Fitting a Small Helical Binder to a MIP18 Family-Like Domain

A surface that mixes oily and polar groups poses a chemical problem. A binder gains by covering the nonpolar patches, but each polar group it buries loses its water and needs a new hydrogen-bond partner. Our target, a eukaryotic MIP18 family-like domain-containing protein, offers such a surface, with leucines lying close to serines, asparagines and charged side chains.

The target sequence is: MDNPNPLLRSQTERPIVKQTPTPSITSIDPLDVYDFIREIKDPEHPYTLEDLMVVKEELVKVKRDEERKIEVVQVTFVPTVPHCSLASLIALCIREKLINELPLGTKIVVEVAEGSHQNEGELNKQINDKERVHAALENPNLYPLIRECIKIPHM

The starting binder, a 68-residue miniprotein, is: PPPPYSNKALIALLVAVNLFFLPGGDPSEAIKREMRELYEQLSPEVRAQFERYKKESEAWYEEWRRRQ

Predicted structure:
């Protein structure tokens, strides 16, 4: 069924990307990154990450690693849950969404906000452990759950 | 009965297995306590479901590692 109200997104007030005196013109736009993750469903609540203020525009940063010649996207989020495992699921959903939307070779760093979780150090280590994350995102017992959270109904 | 993926304790346990408890993991005592508390919340039917998923994830991970 078609959505008869196409204006919902256009009614949202958000900052316009400002022109900056930046020498690089090929960088990834932080506002586009935010738009990719804002509608991810929270695993614990019937709301999106934006609705729950888990993700915020100002907590998305993009920089270039000149030594490796790659773009680095860093997303910091504020978990809604005390459980490390559910906070980790949020991080996996953010990472999977961005892997699918961003150019190949982009480095993605996902971290919990400083002071936002009792075990933030362990969380940040595990959600950025490349082998563990890669295995988790390919595991058929976990991947469908991640797909459900990041899937946007469309047709 | 609710869909399997709406059970928050089951979901949390599955994520913890995949991130913290598969071979090479070194979970803290806080994470181990979280797992026990979550497991105790499950009905016997859901515990059996979790044990099946855990066993499948362990087998899958061993095979996945061989291909790397």
């Amino acid at each position: 069924m078609d959505n008869p109200n196409p204006l919902l997104r256009s009614q949202t007030e958000r900052p316009i990307v400002k022109q900056t005196p930046t020498p690089s013109i090929t960088s990834i736009d932080p506002l586009d990154v935010y738009d990719f993750i804002r509608e991810i469903k929270d695993p614990e609540h019937p709301y999106t990450l934006e609705d729950l203020m888990v993700v915020k525009e100002e907590l998305v940063k993009v920089k270039r690693d000149e030594e490796r010649k790659i773009e680095v996207v860093q997303v910091t989020f504020v978990p809604t849950v005390p459980h490390c495992s559910l906070a980790s699921l949020i991080a996996l959903c953010i990472r999977e969404k961005l892997i699918n939307e961003l150019p190949l070779g982009t480095k993605i760093v996902v971290e919990v906000a400083e002071g936002s979780h009792q075990n933030e150090g362990e969380l940040n280590k595990q959600i950025n452990d490349k082998e563990r994350v890669h295995a988790a995102l390919e595991n058929p017992n976990l991947y469908p759950l991640i797909r459900e959270c990041i899937k946007i109904p469309h047709m | 009965p609710p869909p399997p993926y709406s059970n928050k304790a089951l979901i949390a346990l599955l994520v913890a297995v995949n991130l913290f408890f598969l071979p090479g993991g070194d979970p803290s005592e806080a994470i181990k306590r979280e797992m026990r508390e979550l497991y105790e919340q499950l009905s016997p039917e859901v515990r059996a479901q979790f044990e099946r998923y855990k066993k499948e994830s362990e087998a899958w991970y061993e095979e996945w590692r061989r291909r790397q």

The binder's first helix lies against target Ser85, Leu89, Leu92 and Leu145, and the following loop hydrogen-bonds to target Glu122 and Arg132. Its second helix meets target His83 to Ser85, while its third runs along target Glu131 to Asn141. Every structure and outcome here is computed, and nothing has been measured. Each round makes replacements in the running best and is judged against it.

Round 1 tries F20M+A30V, which is predicted to be harmless. In the first helix, binder Phe20 rests against target Glu122 and Gln126, whereas methionine keeps only Gln126. Valine in the second helix firms up alanine's faint contact with target Asn119. Another large nonpolar side chain seems acceptable at position 20, although the valine could be hiding a small loss. Neither replacement is kept.

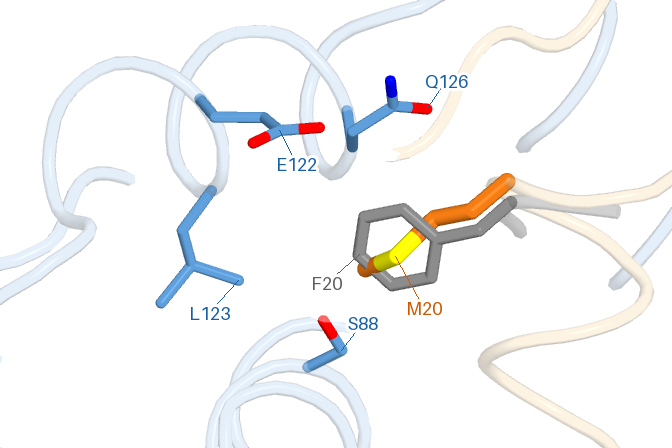
F20M is shown near target Glu122 and Gln126, with the old side chain gray, the new one orange and target residues blue. These views use one predicted model apiece and draw its polar contacts as dashes; the discussion ignores those that don't recur across predictions.

In round 2, Y5F makes no appreciable predicted difference. Binder Tyr5, in the opening loop, leans on target Leu145. Phenylalanine does the same and also reaches target Cys149. The hydroxyl appears dispensable against this nonpolar patch, and the starting design remains the running best.

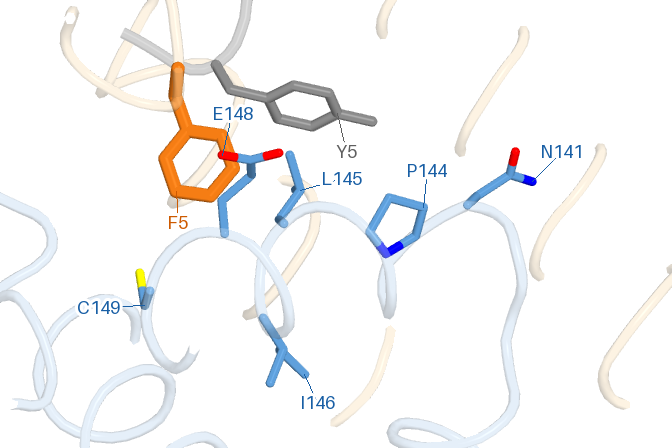
Y5F is shown with target Leu145 and Cys149.

Round 3 combines E56S+Y61H in the third helix, and the prediction is again neutral. Binder Ser56 preserves the hydrogen bond that glutamate makes to target Asn141, while binder His61 only grazes target Ala135, which tyrosine lies against. A neutral hydrogen-bond partner can apparently stand in for the acid at position 56. The pair is set aside.

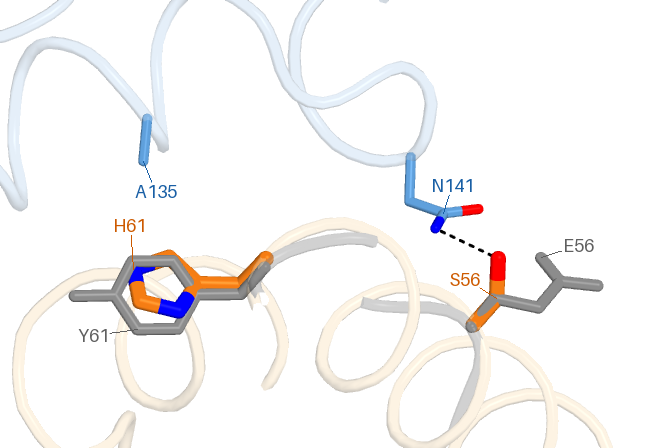
E56S+Y61H is shown with target Ala135 and Asn141, the old binder laid onto the new pose.

A16P+F20P, in round 4, is predicted to be very harmful. Binder Ala16 lightly brushes target Ser85, and binder Phe20 covers target Glu122 and Gln126, but with the prolines no reliable bound arrangement emerges. Proline lacks the backbone hydrogen that helical bonding needs, so these replacements probably distort the first helix. Both are discarded.

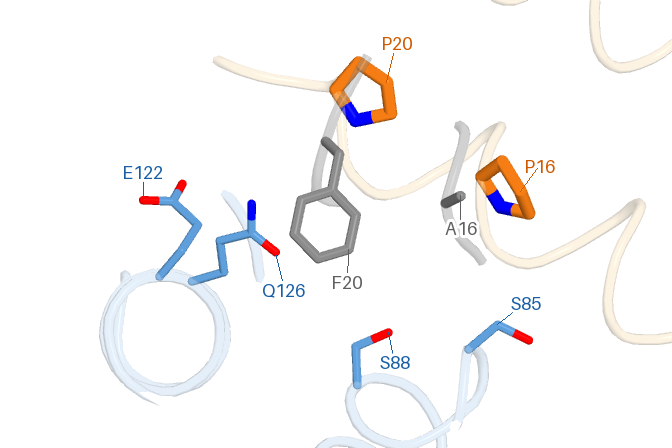
A16P+F20P is shown with target Ser85, Glu122 and Gln126.

Round 5 brings L19D+F20Q, with a large predicted penalty. Binder Leu19 ordinarily sits against target Leu92 and Arg132, next to the Phe20 contacts. The variant cannot be placed on the target with confidence, so there are no new contacts to read. Burying aspartate beside a leucine is plausibly costly even with an arginine nearby, but the glutamine may share the blame. The running best stands.

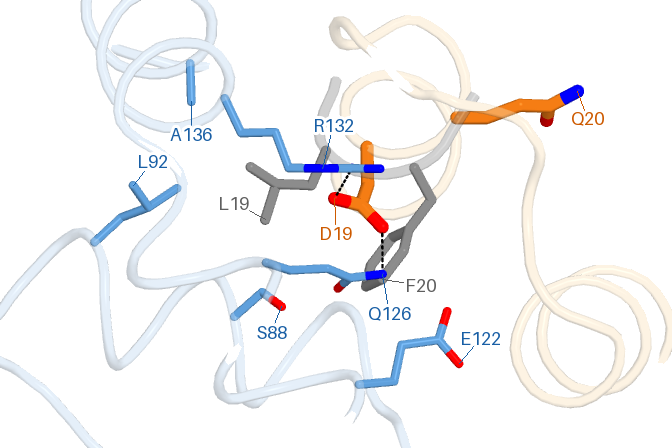
L19D+F20Q is shown with target Leu92, Glu122, Gln126 and Arg132.

For round 6, F20Q+G24Y is predicted to be harmful. Binder Gln20 hydrogen-bonds to target Gln126 but leaves Glu122, and binder Tyr24 lies against target Arg132, which glycine hardly reaches. Meanwhile, the backbone hydrogen bonds from binder Leu22 and Pro23 to target Arg132 disappear, as does that from binder Ser28 to target Glu122. The loop may depend on glycine's flexibility, on the neighbouring phenylalanine, or on both. Neither replacement is adopted.

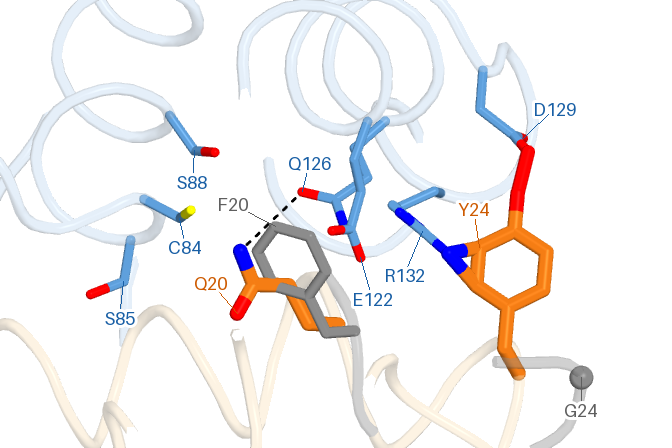
F20Q+G24Y is shown with target Glu122, Gln126 and Arg132.

Round 7 tests I11L, a replacement predicted to be harmless. Binder Ile11, in the first helix, touches target Leu145, and leucine extends the contact to target Leu86 and Leu89. Either isomer seems to suit this oily patch. Touching more residues does not by itself improve a design, and Ile11 stays.

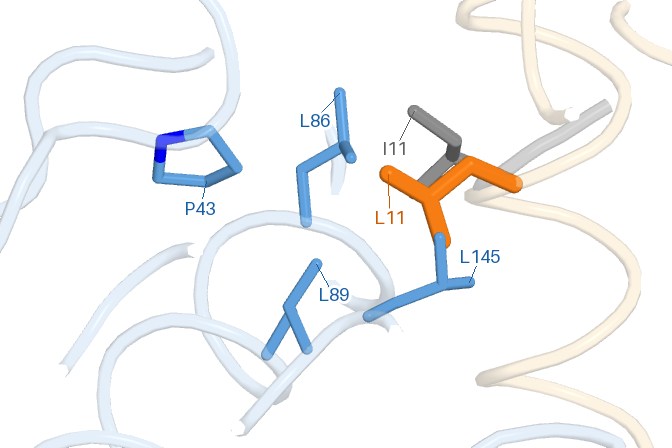
I11L is shown with target Leu86, Leu89 and Leu145.

In round 8, L19A+E34M proves harmful in the prediction. Binder Ala19 is too short to reach target Leu92 and only skims Arg132. In the second helix, binder Glu34 lies against target His83 and Cys84 and hydrogen-bonds to the backbone of Cys84 and Ser85 and to the Ser85 side chain. Methionine merely rests on that serine. Nonpolar bulk and polar bonds are lost together, so either could explain the decline, and the pair is dropped.

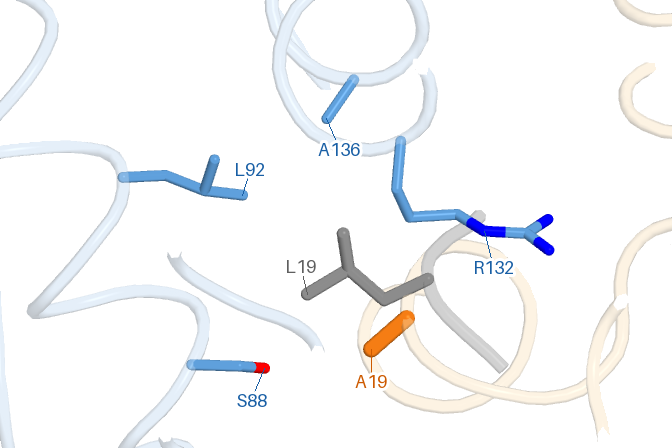
L19A is shown with target Leu92 and Arg132.

Round 9 tries Y5F+A16L, which is predicted to be helpful. Binder Phe5 retains the contact with target Leu145, and binder Leu16 settles against target Ser85, which alanine scarcely reaches. Binder Pro3 gains contact with target Asn141, although binder Ala12 loses its backbone bond to target Ser85. Since Y5F alone is neutral, the leucine is the likelier source of the gain, perhaps because it fills spare room. Both replacements enter the running best.

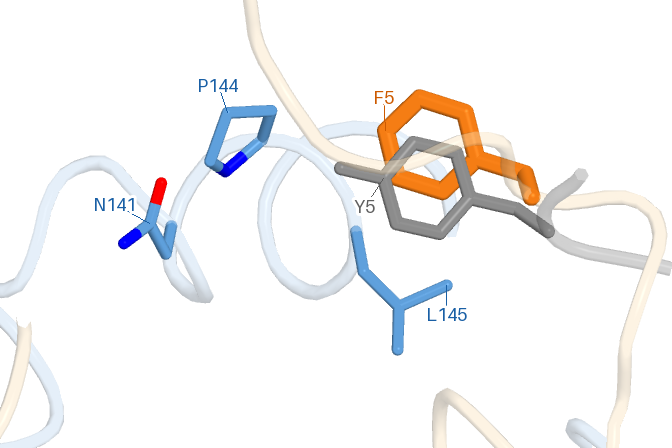
Y5F is shown with target Asn141, Pro144 and Leu145.

With L19I in round 10, the prediction is helpful too. In the current running best, binder Leu19 contacts target Arg132 and Val133, whereas isoleucine turns to target Leu92 and Gln126. Next door, binder Phe20 gains target Cys84. Isoleucine is the same size as leucine but branches closer to the backbone, so the benefit probably comes from shape. Ile19 is carried forward.

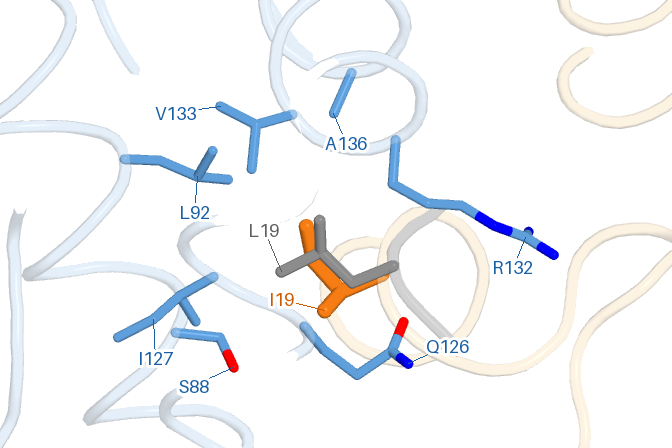
L19I is shown with target Leu92, Gln126, Arg132 and Val133.

Round 11 pairs F20H+A30P and is predicted to be strongly harmful. Binder His20 keeps target Gln126 and hydrogen-bonds to target Ser88, but gives up the phenylalanine's contacts with Cys84 and Glu122. Binder Pro30, like alanine, hardly meets target Asn119. Further away, binder Tyr61 loses its hydrogen bond to target Glu131. A more polar ring may cover the site poorly, and proline may strain the second helix. Neither is retained.

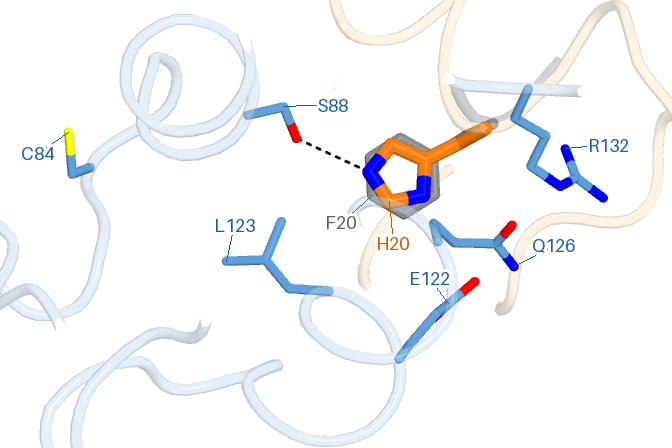
F20H is shown with target Cys84, Ser88, Glu122 and Gln126.

W64Y, in round 12, leaves the prediction essentially unchanged. Near the end of the third helix, binder Trp64 spreads over target Glu131, His134 and Ala135, and also contacts and hydrogen-bonds to Glu138. Tyrosine loses Glu138 but keeps the rest, suggesting that an aromatic face matters more here than that bond. The running best keeps its tryptophan.

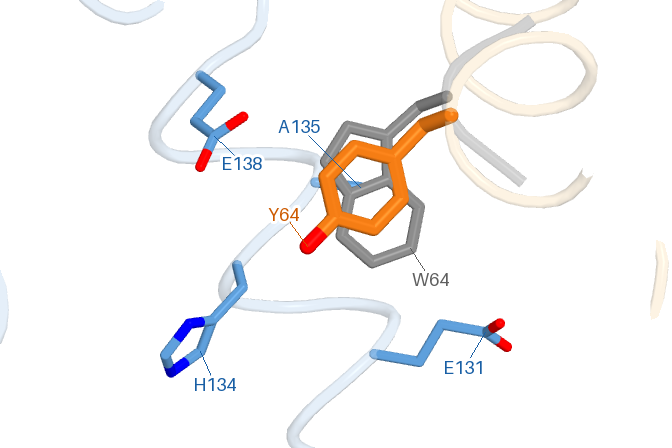
W64Y is shown with target Glu131, His134, Ala135 and Glu138.

Round 13 makes Y53T+R65Y in the third helix, at a large predicted cost. Binder position 53 still touches target Asn141, and position 65 still touches target Glu131. The binder's opening loop, however, loses contacts with target Asn141, Pro144 and Glu148. Removing a positive charge near Glu131 or an aromatic ring that supports the fold might matter, but the local contacts do not explain so large a drop. The pair is rejected.

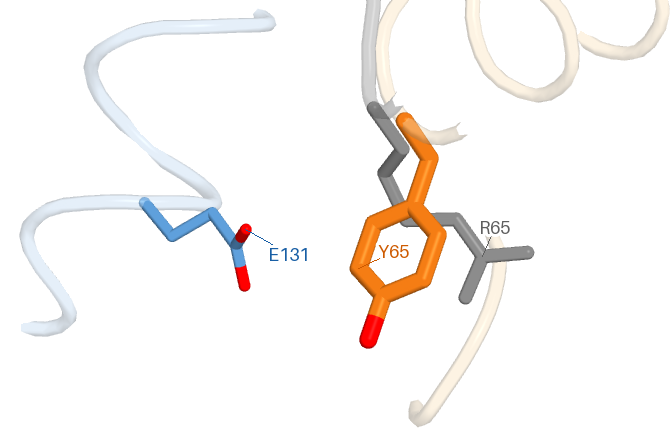
R65Y is shown with target Glu131.

In round 14, P4L+W60L is predicted to be helpful. Binder position 4, in the opening loop, has no lasting contact with the target before or after. In the third helix, binder Trp60 hydrogen-bonds to the backbone of target Ala135 and lies along Glu138, Asn139 and Pro140, whereas leucine touches only Pro140. Elsewhere, binder Val15 gains target Leu142, binder Ile19 gains target Arg132, and binder Trp64 bonds to target His134. The smaller side chain may let the helices settle differently, but the credit cannot be divided. Both replacements join the running best.

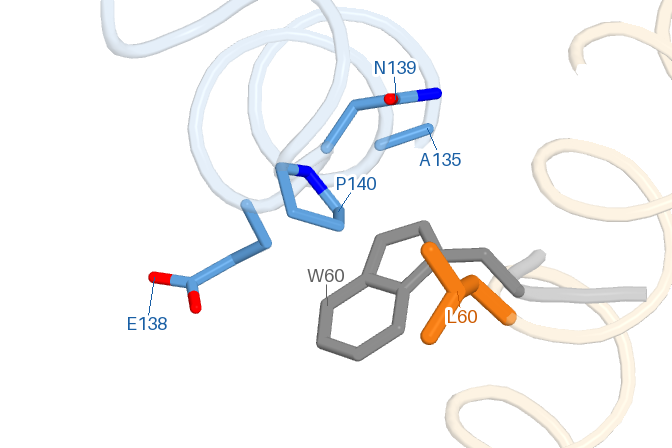
W60L is shown with target Ala135, Glu138, Asn139 and Pro140.

Round 15 introduces E34K+Y61K, predicted to be severely harmful. Binder Glu34 bonds to target Cys84 and Ser85, and binder Tyr61 to target Glu131, but the variant yields no trustworthy complex. Those target residues sit at the start of a helix, where free backbone NH groups typically welcome a carboxylate. Lysine cannot accept their hydrogen bonds, which is a plausible cause, though the loss of Tyr61 may contribute. The running best is unchanged.

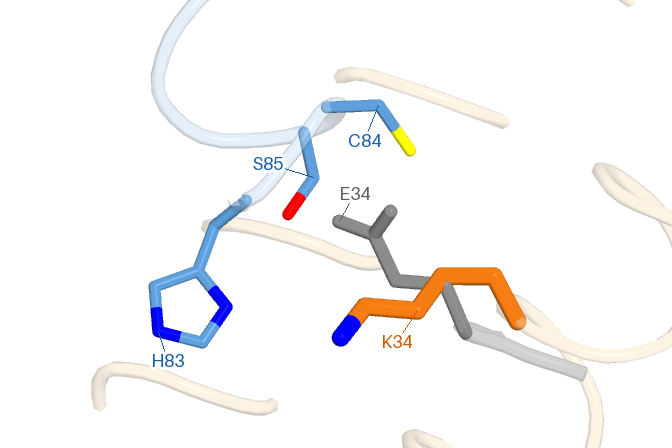
E34K is shown with target His83, Cys84 and Ser85.

For D26E+E56R in round 16, the predicted harm is large. Binder position 26, in the loop after the first helix, only brushes target Glu122 with either acid. Binder Arg56 loses glutamate's hydrogen bond to target Asn141, and binder Val15 loses target Leu142. Serine keeps the Asn141 bond in round 3 without penalty, so losing it may matter here, although D26E is not cleared. Both are left behind.

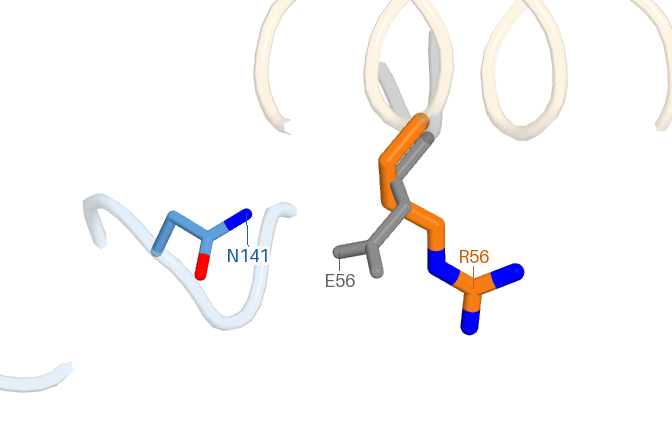
E56R is shown with target Asn141.

Round 17 tests E34V+Y61K, and it too is predicted to be very harmful. No dependable bound structure is obtained. Valine at binder position 34 carries no charge, but it cannot reproduce glutamate's bonds to target Cys84 and Ser85 either. Because Y61K is again present, removing the tyrosine that bonds to target Glu131, the cause remains ambiguous. Neither replacement is kept.

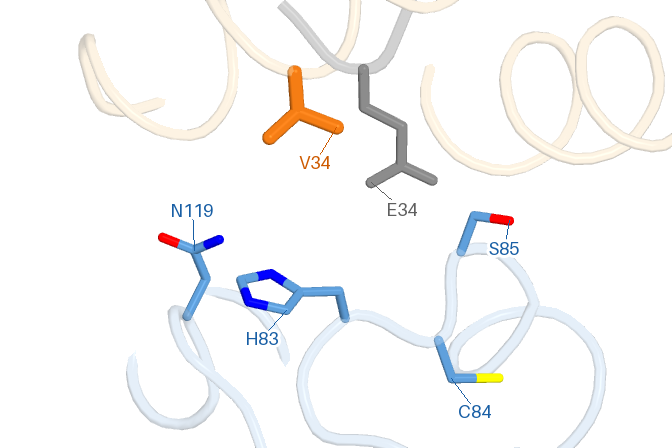
E34V is shown with target His83, Cys84 and Ser85.

In round 18, P27A+E34D carries a heavy predicted penalty. Binder Ala27 grazes target Glu122 much as proline does, while binder Asp34 holds none of glutamate's contacts with target His83, Cys84 and Ser85. Aspartate has the same charge but is one carbon shorter, so reach appears to matter as well. Losing the proline could also loosen the loop. The pair is not adopted.

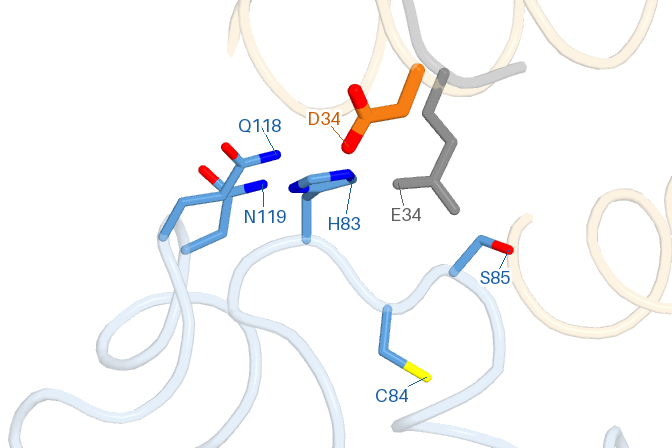
E34D is shown with target His83, Cys84 and Ser85.

Round 19 tries F20E+F21Y, which is predicted to be markedly harmful. Binder Glu20 hydrogen-bonds to target Gln126, but gives up Cys84 and puts a negative charge beside target Glu122. Binder Tyr21 loses phenylalanine's faint touch on target Arg132, and binder Val15 and Leu16 part from target Ser85. Repulsion and lost nonpolar cover are likely causes, though the two replacements are not separated. The running best stands.

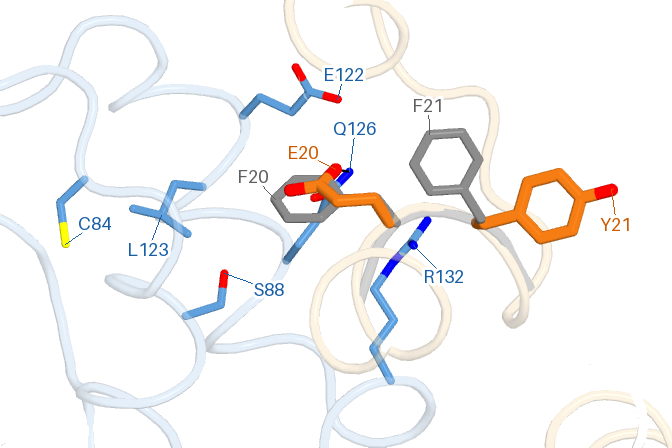
F20E+F21Y is shown with target Cys84, Glu122, Gln126 and Arg132.

The overall best is the design from round 14, carrying P4L+Y5F+A16L+L19I+W60L. It is predicted to be far better than the start, and its interface is modelled with confidence.

Its sequence is: PPPLFSNKALIALLVLVNIFFLPGGDPSEAIKREMRELYEQLSPEVRAQFERYKKESEALYEEWRRRQ

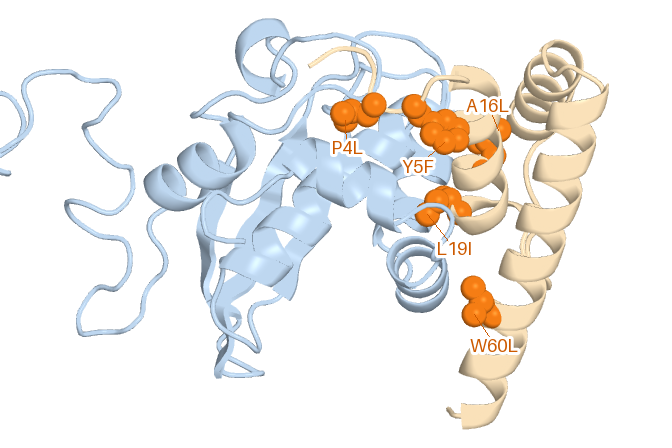
The whole final complex is shown with the target pale blue, the binder pale orange and the side chains that differ from the start as orange spheres.

What does this target want from a binder? The predictions favor a nonpolar face on the first helix, with Val15 against target Leu89 and Leu142, Leu16 over target Cys84 and Ser85, Ile19 against target Leu92, and a large nonpolar side chain such as Phe20 beside target Glu122 and Gln126. Near target Leu145, either tyrosine or phenylalanine serves at binder position 5, and either isoleucine or leucine at position 11.

Around that face, the predictions favor well-placed polar partners: binder Glu34 reaching target Cys84 and Ser85, a loop that keeps its backbone bonds to target Arg132 and Glu122, and glutamate or serine at binder position 56 for target Asn141. The third helix does well with leucine at position 60, introduced alongside Leu4, and an aromatic ring at position 64. The predictions argue against prolines within the helices, polar side chains at positions 19 and 20, arginine at 56, lysine at 61 and any of the tested substitutes for Glu34. These warnings all come from paired replacements, so each is less certain than the outcome of its pair.